The site on the bacterial protein RlpA, a probable endolytic peptidoglycan transglycosylase, posed a problem of mixed chemistry. Aliphatic and aromatic side chains lay among arginines and exposed backbone, largely on loops and a short helix, so a binder had to cover greasy surface while leaving polar groups with partners.

The target sequence: MRRLSGTALSAFVLLATGCLAPRPVYRAGPSVTRLLGGFEQRGVASFYGTGFQGRLTASGEVFDMNDMTCAHRTLPFGTILRVENLGNGREATVRVNDRGPFVGGRIIDLSRGAAERLGMLESGTAEVLLRVVGVEDDS

The starting design, an 88-residue minibinder: QSEEEKKIKKFLNKKLPELSPSEKEMTKEFMLILVQVGADEVPDEELEEEVRKFYKDTMGLSEKKQKKYAKAVVKFLKKLFKYLKKNQ

Predicted complex (target, then binder):
């Protein structure tokens, strides 16, 4: 149904149904998209608890803990991040599709699938380095 | 705190006092991203649209507030970019 947000359904029809209607989402324009490739951020990562499976993310997607996705407070949706766990050197690539974390001290919340690849399920948190490696086209 | 971060906090408190503390924090973080990536070369109107979209999508601000705050933020960012070039 994601193509319906960018293709066939009119805004009127989407408003009238209400169900699974796309939300307005921040996606960077072309100049900012091009510049994001220089962005880095260091801080603490955590990951989503089990109760989030199947909920809508802030971008309007259904959260699937097995996807390689993340929450970030301010990066545009569709930003592709390389995440390095500085404690063990493991890396994963995730796409921003949600907002948060809003509790102080953390910079990113990862899906469980991403946290597993980064080797951080037992610790619950990790010190990470984020690097933007791309921005996904509107999908 | 960097000097840029201190200047941004002062600007937000003086020019956008109606933003809540959490809204100011998110605005600051967004502005610091734009500084880090070198958004000084982005045309003013395009940068205003980016900031407007940020406010719409992250905070749900009215169209009037989106435009007002985006204009103020871009004006300040352009001054900040000039300052940073002089003091590099």
């Amino acid at each position: 149904m994601r193509r319906l947000s960018g293709t066939a359904l009119s805004a009127f029809v989407l408003l009238a149904t209400g169900c699974l209607a796309p939300r307005p989402v921040y996606r960077a324009g072309p100049s900012v998209t091009r510049l994001l490739g220089g962005f880095e951020q260091r801080g603490v990562a955590s990951f989503y608890g089990t109760g989030f499976q199947g909920r809508l993310t802030a971008s309007g997607e259904v959260f699937d803990m097995n996807d390689m996705t993340c929450a970030h407070r301010t990066l545009p949706f569709g930003t592709i991040l390389r995440v390095e766990n500085l404690g063990n050197g493991r890396e994963a690539t995730v796409r921003v599709n949600d907002r948060g974390p809003f509790v102080g001290g953390r910079i990113i919340d990862l899906s469980r699938g991403a946290a597993e690849r980064l080797g951080m399920l037992e610790s619950g948190t990790a010190e990470v380095l984020l690097r933007v490696v791309g921005v996904e086209d509107d999908s | 705190q960097s000097e840029e971060e201190k200047k941004i906090k002062k600007f937000l408190n003086k020019k956008l006092p109606e933003l809540s503390p959490s809204e100011k924090e998110m605005t600051k973080e967004f502005m610091l991203i734009l500084v880090q990536v070198g958004a000084d070369e982005v045309p003013d109107e395009e940068l205003e649209e980016e900031v407007r979209k940020f406010y719409k999508d992250t905070m749900g601000l009215s169209e009037k507030k989106q435009k007002k705050y985006a204009k103020a933020v871009v004006k300040f960012l352009k001054k900040l970019f000039k300052y940073l070039k002089k003091n590099q």

Every structure and binding effect described here was a computational prediction, not a measurement.

At the start, the binder's second helix laid Ile33, Leu34 and Val37 against a hydrophobic patch formed by target Val32, Leu35, Leu36, Phe39 and Leu75. Its third helix followed the target from Pro24 to Val32, making hydrogen bonds along the way.

## Design 1: V37A

Once V37A was introduced, the predicted interaction with the target weakened sharply. Binder Val37, on the second helix, had nestled against target Leu35, Leu36 and Phe39. The alanine variant could not be placed reliably, but a lone methyl group was probably too small to fill that space.

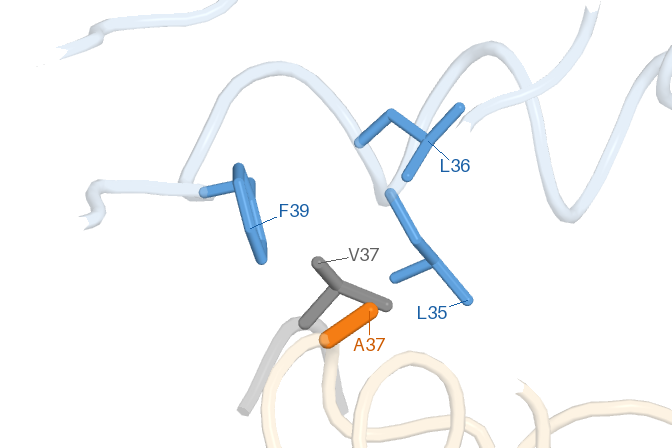
V37A beside target Leu35, Leu36 and Phe39, with the old side chain in gray, the new one in orange and target residues in blue. These views use one predicted model apiece and draw its polar contacts as dashes; the text counts only contacts that most of the models share.

## Design 2: V37K

With V37K, the binder was predicted to hold the target far more loosely, and its position was again uncertain. Lysine offered length but brought a charge to the nonpolar patch that valine had covered. Together with alanine, it suggested that this position needed both bulk and hydrophobic character.

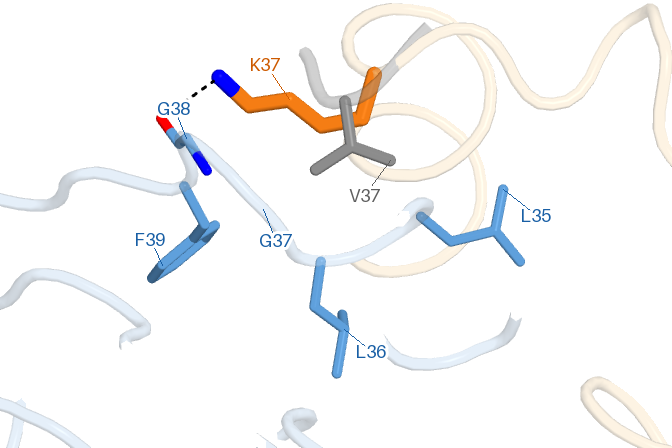
V37K with the target stretch from Leu35 to Phe39.

## Design 3: Q36Y

The change modeled here was Q36Y, and it appeared to impair binding. On the second helix, binder Gln36 had rested against target Phe39 and hydrogen-bonded to the backbone of Glu40. No dependable arrangement emerged for tyrosine, whose rigid ring may have been unable to reproduce that bond.

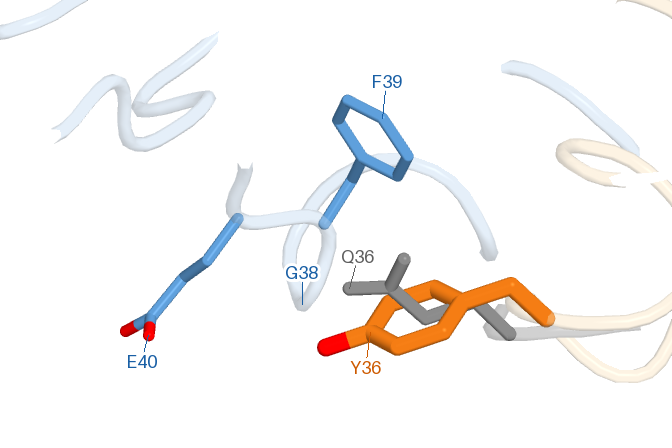
Q36Y with target Gly38, Phe39 and Glu40.

## Design 4: V42N

Introducing V42N weakened the computed interaction. Binder Val42, in the loop between the second and third helices, had leaned on target Ser31. Asparagine formed a hydrogen bond to that serine, but binder Glu46 lost its bond to the serine's backbone. The new polar contact apparently did not repay the loss.

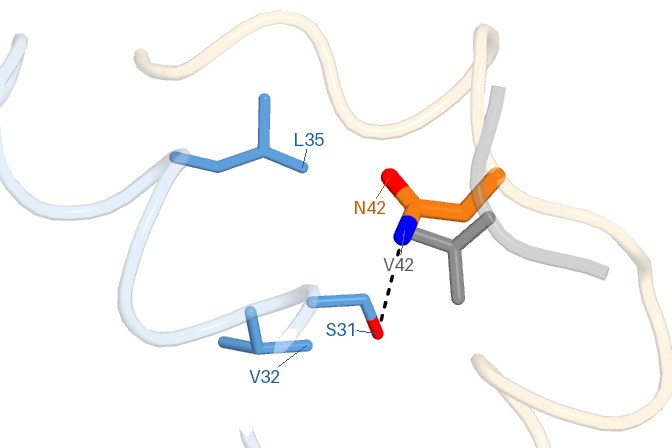
V42N with target Ser31, Val32 and Leu35.

## Design 5: E29N

The E29N variant was expected to bind much more loosely. Glu29, on the binder's second helix, had formed a salt bridge with target Arg73. Asparagine, shorter and neutral, could not supply that charge pairing, a plausible cause even though the variant's own contacts were unresolved.

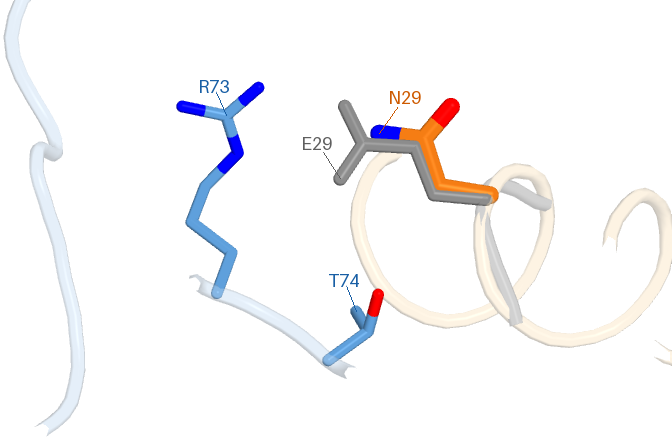
E29N laid onto the earlier design's pose, with target Arg73 and Thr74.

## Design 6: E29Y

When E29Y was modeled, it appeared to impair binding, and no trustworthy placement was found. Tyrosine had more reach than asparagine but likewise lacked a negative charge for target Arg73. Both results pointed to the value of the glutamate's salt bridge.

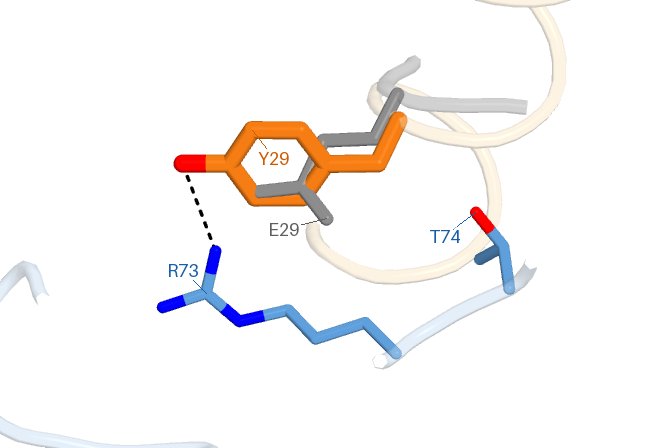
E29Y with target Arg73 and Thr74.

## Design 7: F54E

Once F54E was made, the modeled interaction weakened. Binder Phe54, on the third helix, had set its ring against target Thr74. The variant's geometry remained uncertain, but glutamate presumably removed nonpolar cover and put a charge where shedding water was costly.

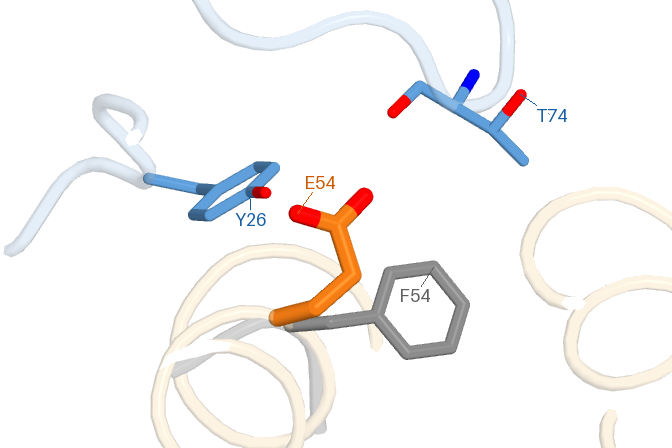
F54E laid onto the earlier design's pose, with target Tyr26 and Thr74.

## Design 8: V42T

Carrying V42T, the binder was predicted to bind more loosely. Threonine kept valine's branched shape, yet only grazed target Ser31 and Leu35, and binder Glu46 again lost its bond to the Ser31 backbone. Since both polar replacements shared that loss, the nonpolar valine may have helped hold this corner in register.

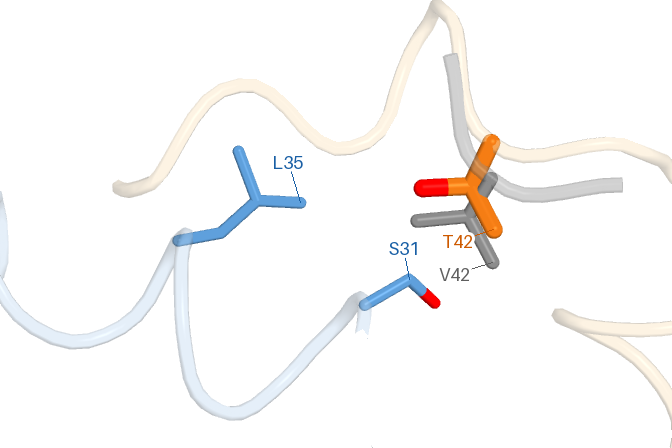
V42T with target Ser31 and Leu35.

## Design 9: A39L

Modeling A39L indicated impaired binding. Ala39, in the same binder loop as Val42, had just brushed target Leu35, and the larger leucine found no lasting contact with the target. The added hydrophobic bulk bought nothing, though losing so faint a contact did not explain the decline.

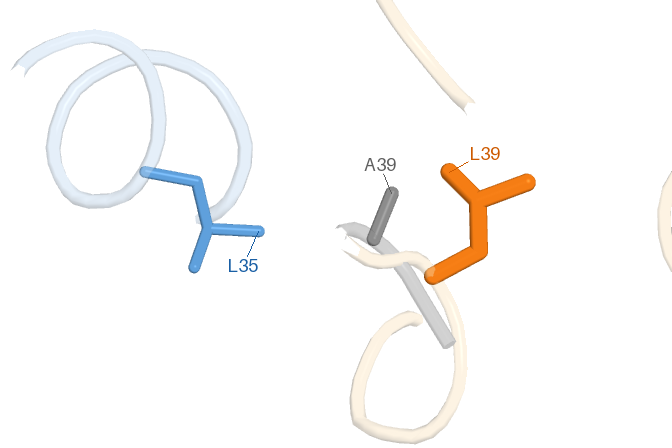
A39L with target Leu35.

## Design 10: D57F

With D57F introduced, the predicted interaction weakened greatly. Binder Asp57, on the third helix, had lain along target Pro24, Val25 and Tyr26 and hydrogen-bonded to the Tyr26 backbone. A phenyl ring could not make that bond, which may have contributed, but the variant gave no reliable complex to inspect.

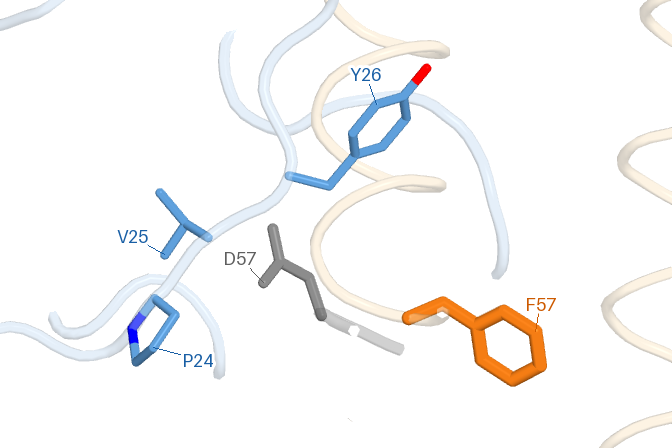
D57F laid onto the earlier design's pose, with target Pro24, Val25 and Tyr26.

## Design 11: I33L

The I33L variant was computed to bind about as before. Binder Ile33, on the second helix, had contacted target Phe39 and Leu75, and leucine kept both while also reaching Thr74. The position seemed to tolerate different branching at the same size and hydrophobicity. The change was not kept, and the starting sequence remained the best design so far.

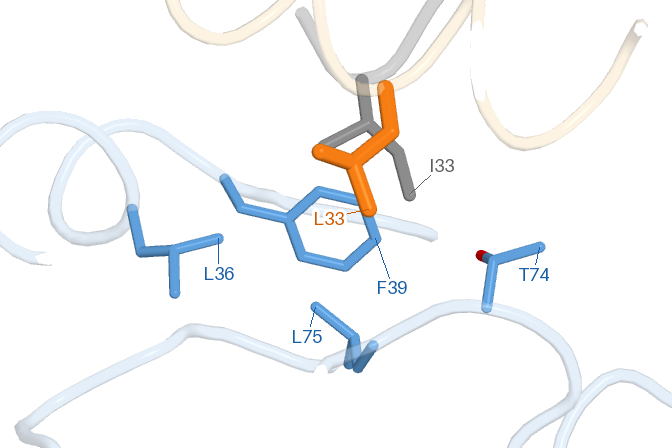
I33L with target Leu36, Phe39, Thr74 and Leu75.

## Design 12: L34F

The change modeled here was L34F, and it appeared to enhance binding greatly. On the binder's second helix, phenylalanine met target Val32 just as leucine had, and the differences lay elsewhere. Binder Met26 gained contact with target Phe102, and binder Asp57 formed a salt bridge with target Arg99 while giving up its bond to the Tyr26 backbone. Binder Val37 lost touch with target Leu36.

The larger ring may have reseated the helices, favoring contacts well away from the change itself. L34F was carried forward in the best design so far.

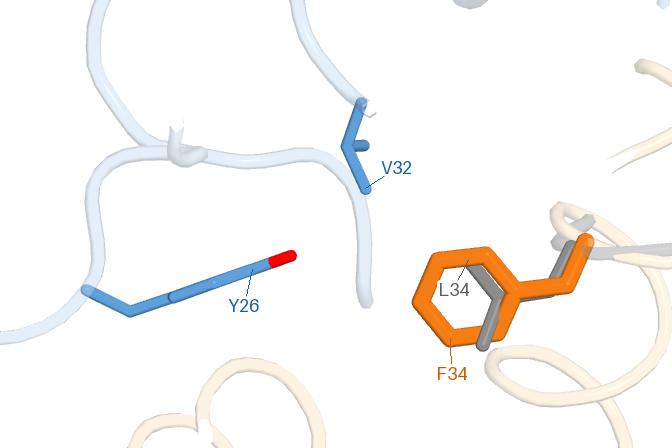
L34F with target Tyr26 and Val32.

## Design 13: M26W

Once M26W was added to the L34F design, the computed interaction weakened sharply. Binder Met26, on the second helix, had rested on target Phe102, and tryptophan retained that contact while also meeting target Arg73. The contacts alone did not account for the result. Possibly the rigid indole fitted less comfortably than a flexible methionine.

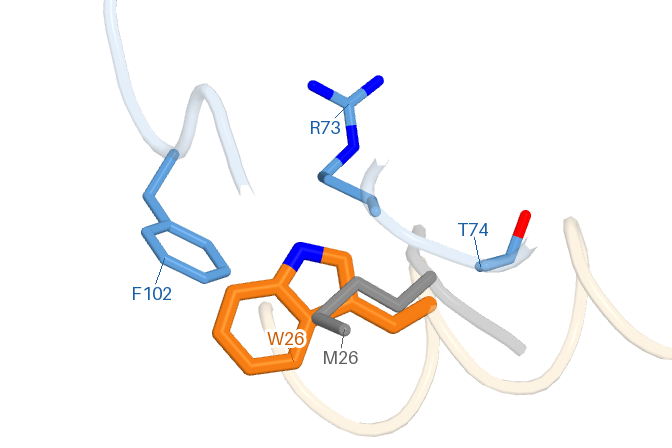
M26W with target Arg73, Thr74 and Phe102.

## Design 14: D57F in the L34F design

With D57F in this background, the binder was predicted to hold the target far more loosely. Binder Asp57 had by now been touching target Val25, Tyr26 and Phe77 and pairing with Arg99. Phenylalanine lay against target Pro24 and Tyr26 and lost the salt bridge, although binder Thr58 picked up a hydrogen bond to Arg99. In both backgrounds the ring displaced a polar interaction, suggesting that nonpolar contact was a poor substitute for the carboxylate.

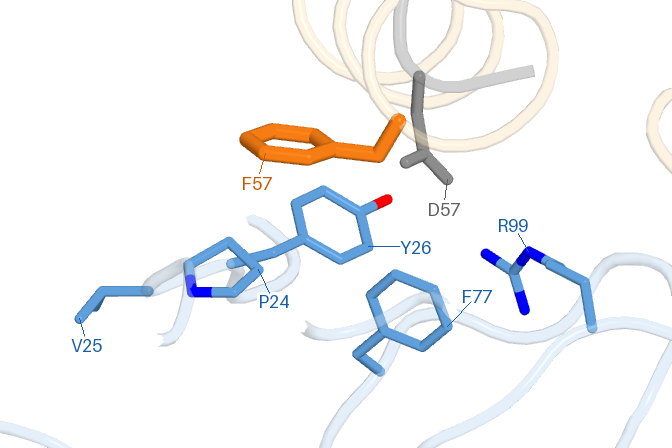
D57F with target Pro24, Val25, Tyr26, Phe77 and Arg99.

## Design 15: K53W

When K53W was modeled, it appeared to enhance binding greatly over L34F alone. Binder Lys53, on the third helix, had touched target Tyr26 and hydrogen-bonded to the backbone of Arg27. Tryptophan gave up that bond and spread across target Pro24, Val25 and Tyr26, while binder Glu50 settled against Tyr26 as well. The broad indole probably suited this run of proline, aliphatic and aromatic surface better than a slender, charged chain. L34F/K53W became the best design so far.

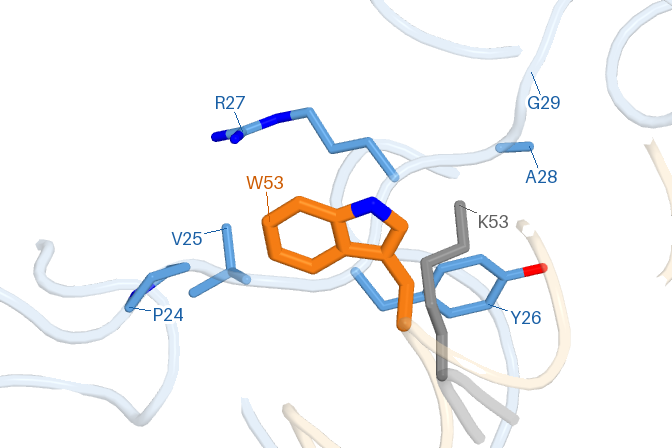
K53W with the target stretch from Pro24 to Gly29.

## Design 16: T58Q

Introducing T58Q into L34F/K53W greatly weakened the predicted interaction. Binder Thr58, on the third helix, had only skimmed target Arg73 and Arg99. Glutamine bonded to the Arg73 backbone and pressed against Arg99, but binder Glu50 lost its packing against target Tyr26, and binder Phe54 parted from target Thr74. The longer side chain may have won its contacts by pushing the helix away from more valuable ones. Threonine was retained.

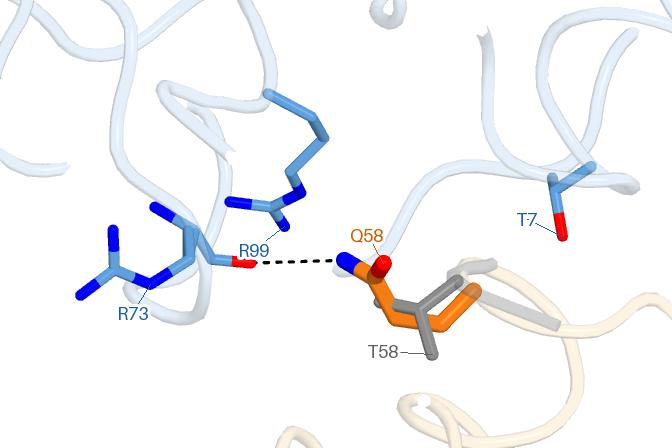
T58Q with target Thr7, Arg73 and Arg99.

## The resulting binder

The best design overall was L34F/K53W, which had a confidently modeled interface and was predicted to bind far better than the start.

Its sequence: QSEEEKKIKKFLNKKLPELSPSEKEMTKEFMLIFVQVGADEVPDEELEEEVRWFYKDTMGLSEKKQKKYAKAVVKFLKKLFKYLKKNQ

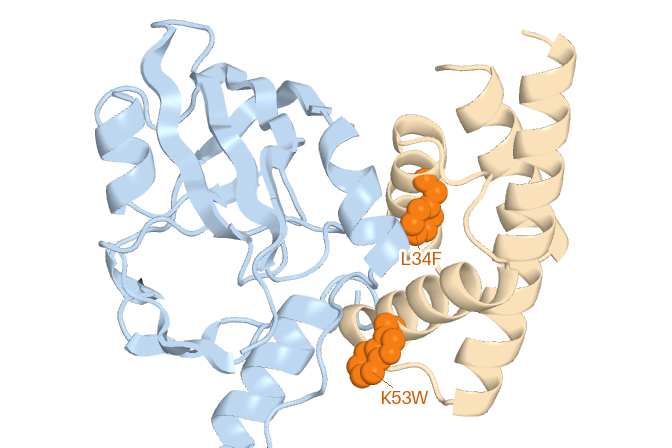
The whole final complex, with the target in pale blue, the binder in pale orange and the L34F/K53W side chains as orange spheres.

## What the target wanted from a binder

The predictions favored a hydrophobic face on the binder's second helix: Val37 against target Leu35 and Phe39, isoleucine or leucine at 33 against target Phe39, Thr74 and Leu75, and phenylalanine at 34 over target Val32. On the third helix they favored aromatic rings, with Trp53 across target Pro24 to Tyr26 and Phe54 against target Thr74.

Around those surfaces they favored acidic partners for the arginines, binder Glu29 for target Arg73 and binder Asp57 for target Arg99, along with binder Gln36 for the backbone of target Glu40. Binder Glu46 and Glu50 supplied hydrogen bonds to target Ser31, Tyr26 and Gly29, and binder Phe30 covered target Tyr26 and Thr74, though these positions were never varied.

The predictions argued against shrinking or charging binder position 37, putting an acid at 54, making 42 polar, or removing the carboxylates at 29 and 57. Extra bulk helped at 34 and 53, but the larger residues tried at 26, 36, 39 and 58 all lowered predicted binding. A new hydrogen bond was no assurance of improvement, particularly when established contacts disappeared with it.